The starting design is a 94-residue minibinder that lays its first and fourth helices against a largely helical face of a DUF86 domain-containing protein from Candidatus Uhrbacteria. All structures and binding effects here are computed rather than measured, and may be mistaken.

Target sequence: MENDELYRAHIIEAIERIERFTVGMDYEHFRDDDKTIAAVVRQFEIIGEAVKSLSIEFTRRYPSIPWQSIAGMRDKLIHQYFGVDVREVWHSATVDIPKLKKTLTGE

Starting design: DSEVEFYFDEVARSFRNIYRAYRRGTGISKDAFRFLLSAASDFEEAYDSEEVARALSYLEEAESLLESGGSPDDILDVIWDAFLLLSDILERSQ

Structure prediction before any mutation:
Amino acid sequence: MENDELYRAHIIEAIERIERFTVGMDYEHFRDDDKTIAAVVRQFEIIGEAVKSLSIEFTRRYPSIPWQSIAGMRDKLIHQYFGVDVREVWHSATVDIPKLKKTLTGE
Amino acid sequence: DSEVEFYFDEVARSFRNIYRAYRRGTGISKDAFRFLLSAASDFEEAYDSEEVARALSYLEEAESLLESGGSPDDILDVIWDAFLLLSDILERSQ
């Protein structure tokens, strides 16, 4: 309830940080920038923790959002960051995250 | 600041080398881990905070797991937690 709006605000703030970190980048630049990749991954972890704290009432209002996948992102992020799938981190940051923001803000 | 970024780059490079060696099936090298721990200790001396101290504590736990023959997945998981703490410090230094 009241805490749901705090966690929603934290999610939006983390998304806005991801947008700022990736502005003006392409994938080729991103994949070799460990500092930027780590910053983006940190925001995904923050989003995952905030999602875990949302009430079931809140998450039921947005059934199109894959809440469990977002909450369980940790193992994927380790492999994606240091593995061959940095492209999946890039896709999440530039495609999936804007969709999440649009859904949560009604924009 | 540039000193925090320098030591973060050293930690990130060290962890990347450890992870890549694990993926190639060579296991987790004790020498590579000692370099990682040394880089994190330099970070702590340059930027003394509760979060850096906690990151070092995680790395010491990972070292204990490595020396006792613990699972590589568990070791990497603990290193990851330390890495994310250090990345949060770097983000705030911007």

On binder helix 4, Trp80 sits among the target's Val41, Leu77, Ile78, Tyr81 and Phe82, while nearby aspartates pair with target Arg42 and Arg74. Binder helix 1 also covers target Phe82 and forms salt bridges to target Asp34 and Lys35. Substitutions always refer to the binder, and each variant is compared with the working design, the best one so far.

## Variant 1: F15G/W80F

Binder Phe15 rests on target Phe82, and binder Trp80 adds a hydrogen bond with target Glu45 to its hydrophobic contacts. Shrinking both is predicted to diminish binding. No reliable pose emerges, plausibly because too much nonpolar surface disappears at once.

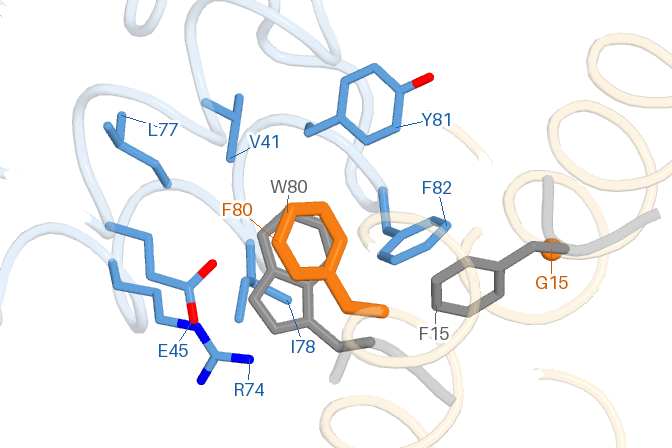
F15G/W80F near target Glu45, Ile78 and Phe82, with old side chains gray, new ones orange and target residues blue. Each close-up shows one of several predicted models, with close polar atoms joined by dashes; the text counts only contacts that most of the models share.

## Variant 2: S41E/R54E

Binder Ser41 and Arg54, on helices 2 and 3, have no lasting contact with the target. With glutamate at both, computed binding goes down and the pose becomes uncertain. The contacts do not explain this.

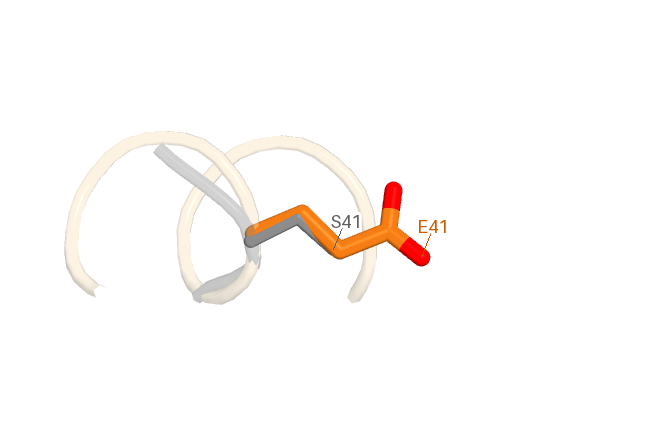
S41E overlaid on the earlier pose, with no target residue close enough to draw.

## Variant 3: L84R/S87D

On binder helix 4, Leu84 lies against target Glu45 and Ser87 grazes target Ala38. The pair is predicted to impair binding. There is no dependable pose to inspect, but the new charges may be costly to bury.

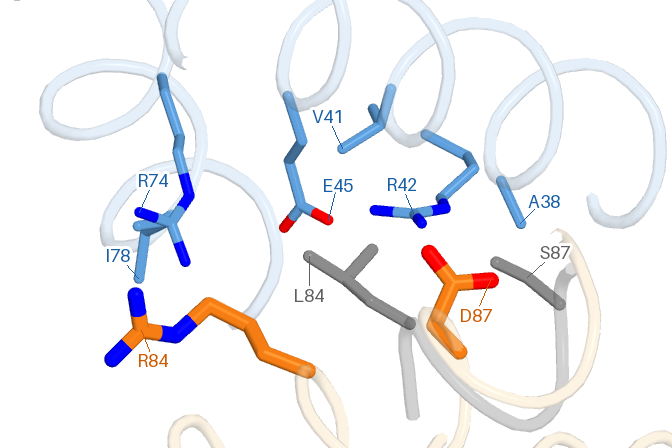
L84R/S87D beside target Ala38, Arg42 and Glu45.

## Variant 4: D77S/S87I

Binder Asp77 forms a salt bridge with target Arg74 but lies near the like-charged target Asp75, while binder Ser87 skims target Ala38. Computed binding goes up, and this becomes the working design. The new Ser77 hydrogen-bonds to target Arg74 and Ile87 packs against target Ala38 and Arg42, although binder Phe83 leaves that alanine. Reduced repulsion and added packing could both contribute.

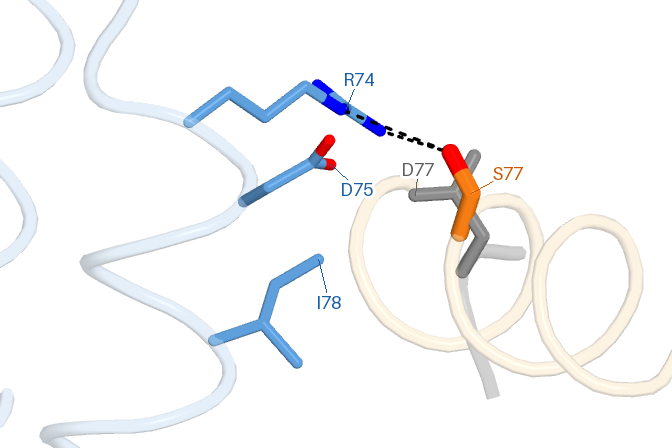
D77S beside target Arg74, Asp75 and Ile78.

## Variant 5: D81E/L90A

Binder Asp81 pairs with target Arg74, and binder Leu90 just reaches target Lys35. These substitutions are predicted to diminish binding greatly. The binder cannot be placed reliably; a longer acid may fit the salt bridge poorly, or alanine may cover too little surface.

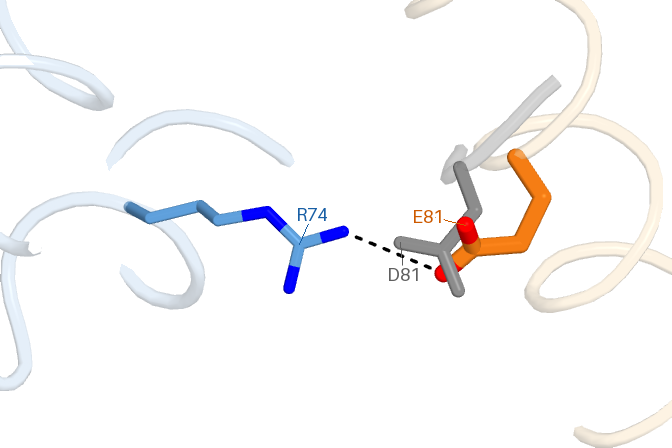
D81E beside target Arg74.

## Variant 6: R16Y/S77D

Binder Arg16 lies on target Phe82, and binder Ser77 hydrogen-bonds to target Arg74. Computed binding drops sharply, leaving no trustworthy pose. Aspartate presumably restores the repulsion from target Asp75, but the starting design tolerates that, so the bulky tyrosine may share the blame.

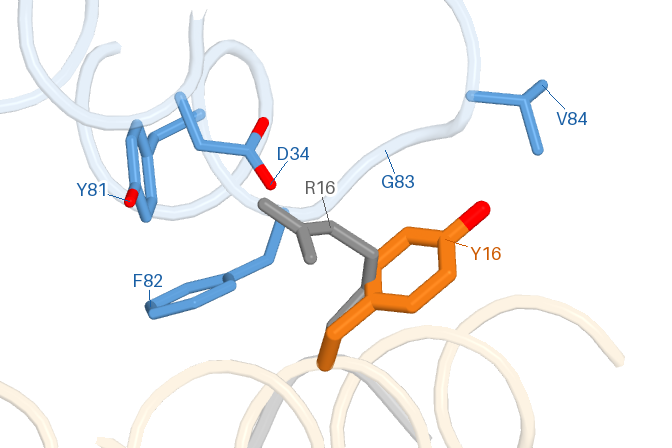
R16Y overlaid on the earlier pose, near target Asp34, Phe82 and Val84.

## Variant 7: E5D/A12S

On binder helix 1, Glu5 forms a salt bridge with target Lys35 and Ala12 brushes target Phe82. Together the substitutions are predicted to improve binding, and both are kept. Binder Asp5 retains the bridge, Ser12 lightly meets target Tyr81 and Phe82, and binder Glu91 gains contact with target Ala39. These small shifts offer no clear explanation.

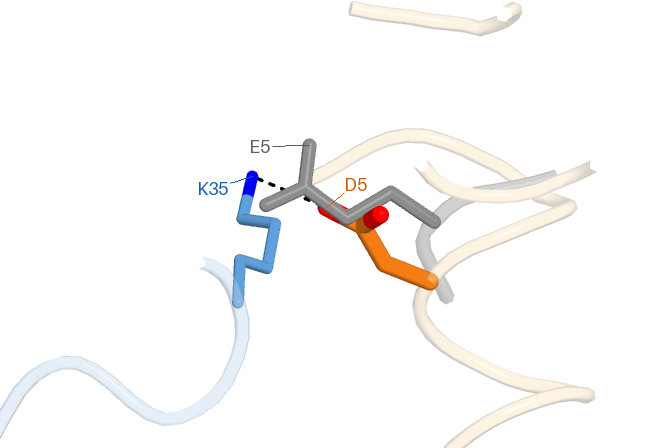
E5D beside target Lys35.

## Variant 8: F15Y/I87E

Binder Phe15 contacts target Phe82, while binder Ile87 covers target Ala38 and Arg42. Making both more polar is predicted to impair binding severely. No convincing pose remains. Burying a hydroxyl or carboxylate may cost more than any pairing with the arginine repays.

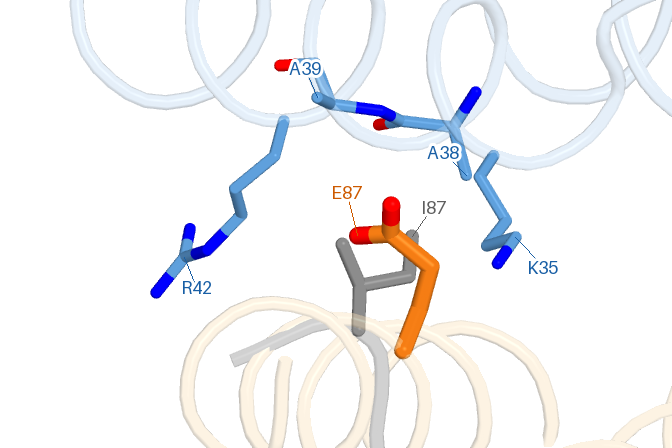
I87E overlaid on the earlier pose, near target Ala38 and Arg42.

## Variant 9: F15G/L90I

Binder Phe15 and Leu90 lean on target Phe82 and Lys35, respectively. Here computed binding goes down. Ile90 keeps the lysine contact and binder Ser12 gains a hydrogen bond to target Tyr81, but the glycine hardly reaches target Phe82 and binder Tyr19 loses target Ile78. The lost packing may outweigh the new bond.

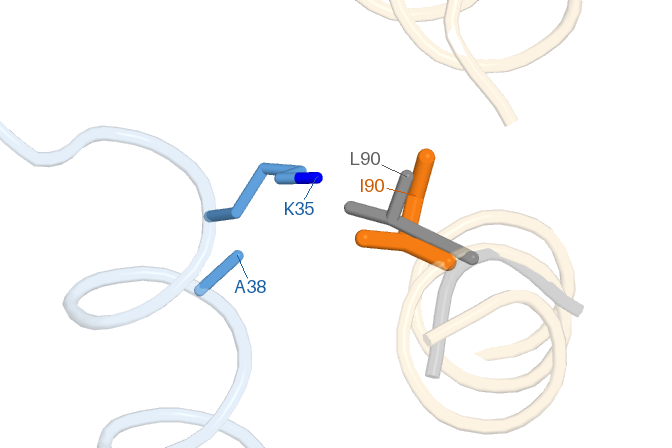
L90I beside target Lys35 and Ala38.

## Variant 10: D1S/Y19S

Binder Asp1 has no steady partner, whereas binder Tyr19 spans target Ile78, His79, Phe82 and Gly83 and hydrogen-bonds to the histidine. The variant is predicted to diminish binding substantially. Binder Ser1 remains free and Ser19 only grazes target Ile78 and Tyr81. Losing the tyrosine is the likelier cause, and contacts gained elsewhere do not compensate.

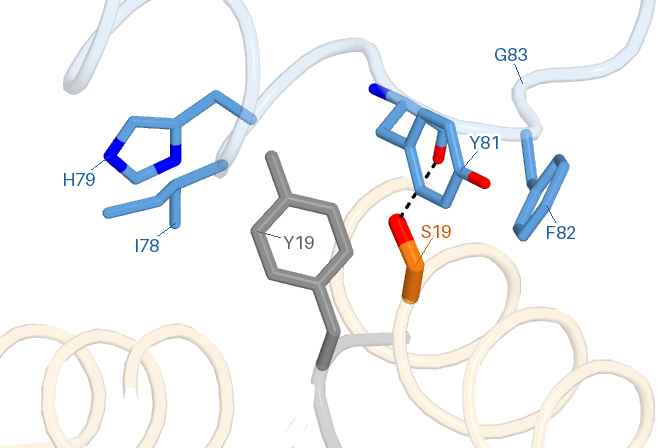
Y19S near target Ile78, His79 and Phe82.

## Variant 11: W80F/I87A

Binder Trp80 touches target Val41, Arg74, Ile78, Tyr81 and Phe82 and bonds to target Glu45; binder Ile87 meets target Ala38 and Arg42. With the smaller residues, computed binding falls. Phenylalanine occupies much of the same site but misses target Tyr81 and the hydrogen bond, and alanine cannot reach target Arg42. These losses probably exceed the gains along binder helix 1.

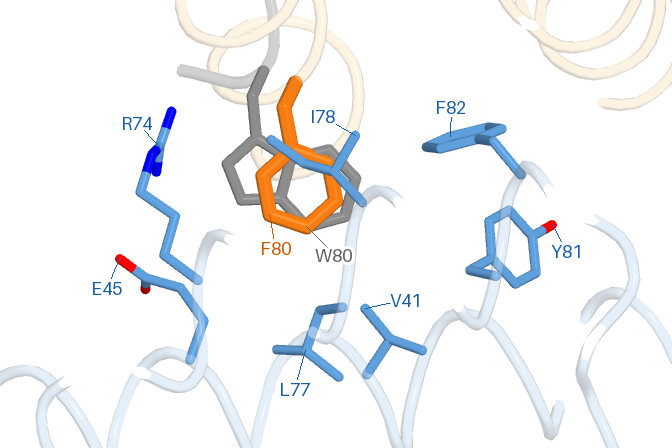
W80F among target Val41, Glu45, Ile78 and Tyr81.

## Variant 12: F15G/R16K

Binder Phe15 and Arg16 both rest on target Phe82. Replacing them is predicted to boost binding, and the pair joins the working design. Binder Lys16 lies along target Tyr81, Phe82 and Val84. As in variant 9, glycine makes little contact, binder Ser12 bonds to target Tyr81 and binder Tyr19 loses target Ile78, but now binder Ile79 also reaches target Phe82. Since both earlier F15G variants fare poorly, the glycine's value seems to depend on its partners.

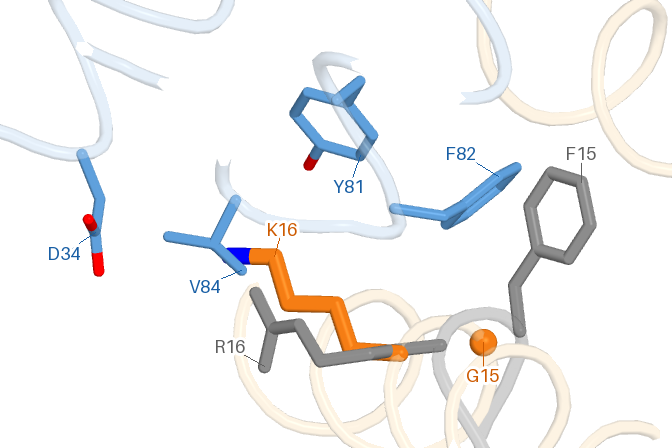
F15G/R16K near target Tyr81, Phe82 and Val84.

## Variant 13: G15V/W80K

Binder Gly15 scarcely meets target Phe82, while binder Trp80 fills the adjoining hydrophobic site. Computed binding goes down steeply, with no reliable pose. A charge in place of the large ring is a likely cause, though valine could also crowd its neighbours.

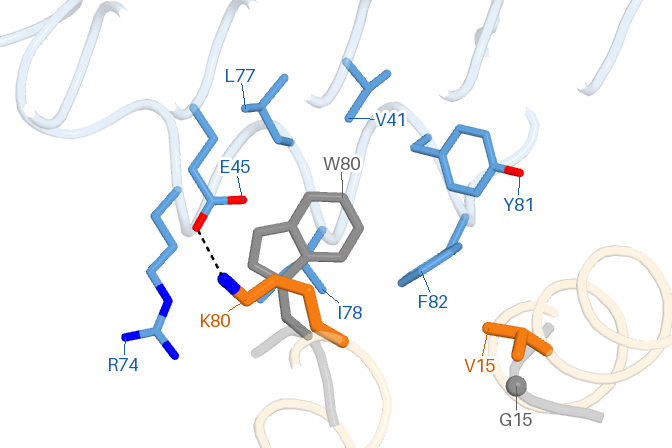
G15V/W80K near target Val41, Ile78 and Phe82.

## Variant 14: D5V/L90D

Binder Asp5 and Leu90 both touch target Lys35, the aspartate through a salt bridge. Moving the acid from one position to the other is predicted to impair binding heavily. The pose is uncertain, but the result suggests that charged and nonpolar contacts around this lysine are not interchangeable.

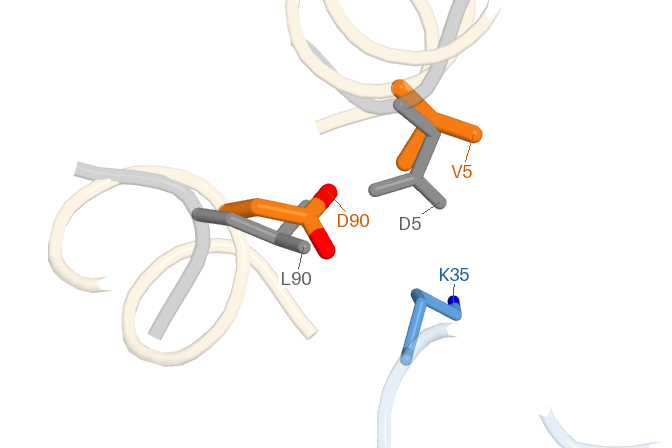
D5V/L90D overlaid on the earlier pose, beside target Lys35.

## Variant 15: G70D/E91V

Binder Gly70 sits in a loop without steady target contact, and binder Glu91, late in helix 4, touches target Ala39. Computed binding rises, and both substitutions are carried forward. Val91 packs against target Phe21 and Ala39, and binder Phe8 regains target Ala38. A better match to this nonpolar patch is the likely reason, although binder Asp70, still without a partner, could act indirectly.

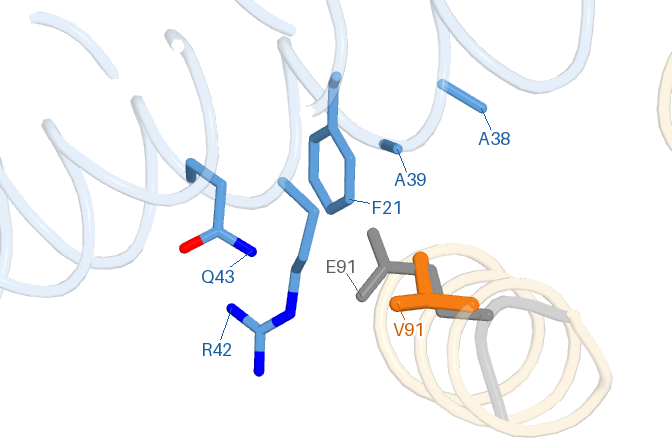
E91V near target Phe21, Ala39 and Arg42.

## Variant 16: A32T/F83L

Binder Ala32, on helix 2, makes no stable target contact; binder Phe83 lies against target Tyr81 and Phe82. The combination is predicted to diminish binding. Threonine adds no contact and leucine keeps both partners, so the contacts leave the result unexplained. A ring may simply fit these aromatic neighbours better.

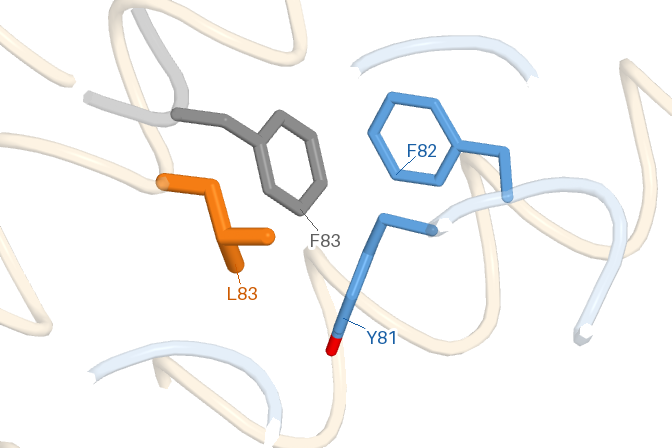
F83L beside target Tyr81 and Phe82.

## Variant 17: G15M/W80M

Binder Gly15 brushes target Phe82, and binder Trp80 contacts target Val41, Arg74, Ile78, Tyr81 and Phe82. With two methionines, computed binding goes far down. Binder Met15 reaches target Phe82, but Met80 holds only target Ile78 and Phe82, and the salt bridge to target Lys35 shifts from binder Asp5 to Asp9. A flexible chain probably cannot replace the broad indole ring.

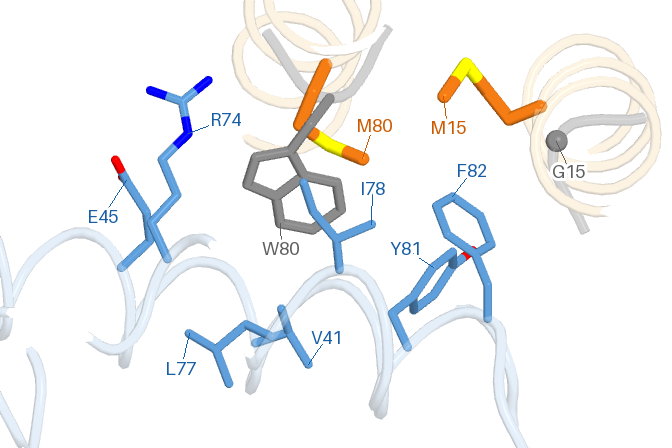
G15M/W80M near target Val41, Ile78, Tyr81 and Phe82.

## The resulting design

The best design is variant 15, which carries E5D/A12S/F15G/R16K/G70D/D77S/S87I/E91V. Its modelled interface is confident, and it is predicted to bind far better than the starting design.

Final sequence: DSEVDFYFDEVSRSGKNIYRAYRRGTGISKDAFRFLLSAASDFEEAYDSEEVARALSYLEEAESLLESGDSPDDILSVIWDAFLLLIDILVRSQ

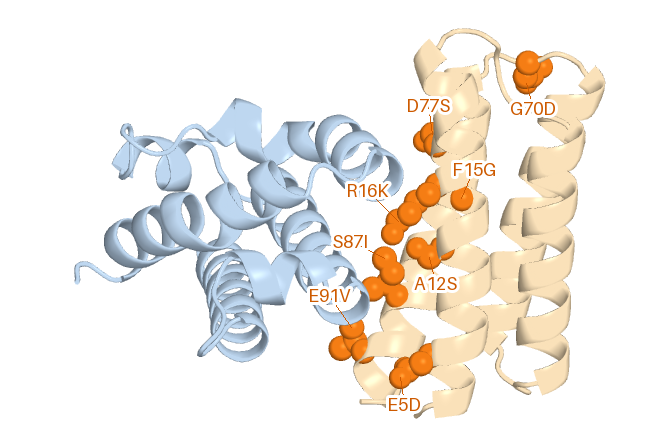
The final complex, with the target pale blue, the binder pale orange and side chains that differ from the start as orange spheres.

## What this target wants

Substitutions come in pairs here, so preferences at single positions are inferences. The predictions favor aromatic binder residues around target Ile78, Tyr81 and Phe82: tryptophan at 80, phenylalanine at 83, and tyrosine at 19, which also bonds to target His79. Glycine at binder position 15 is favored only alongside lysine at 16.

Along binder helix 4, they favor nonpolar Leu84, Ile87, Leu90 and Val91. Polar contacts suit the target's basic residues, with binder Asp5 facing target Lys35, binder Asp88 facing target Arg42, and binder Asp81 and neutral Ser77 facing target Arg74.

The predictions argue against shrinking binder Trp80 or Tyr19, putting charges at binder positions 84, 87 or 90, and placing an acid next to target Asp75.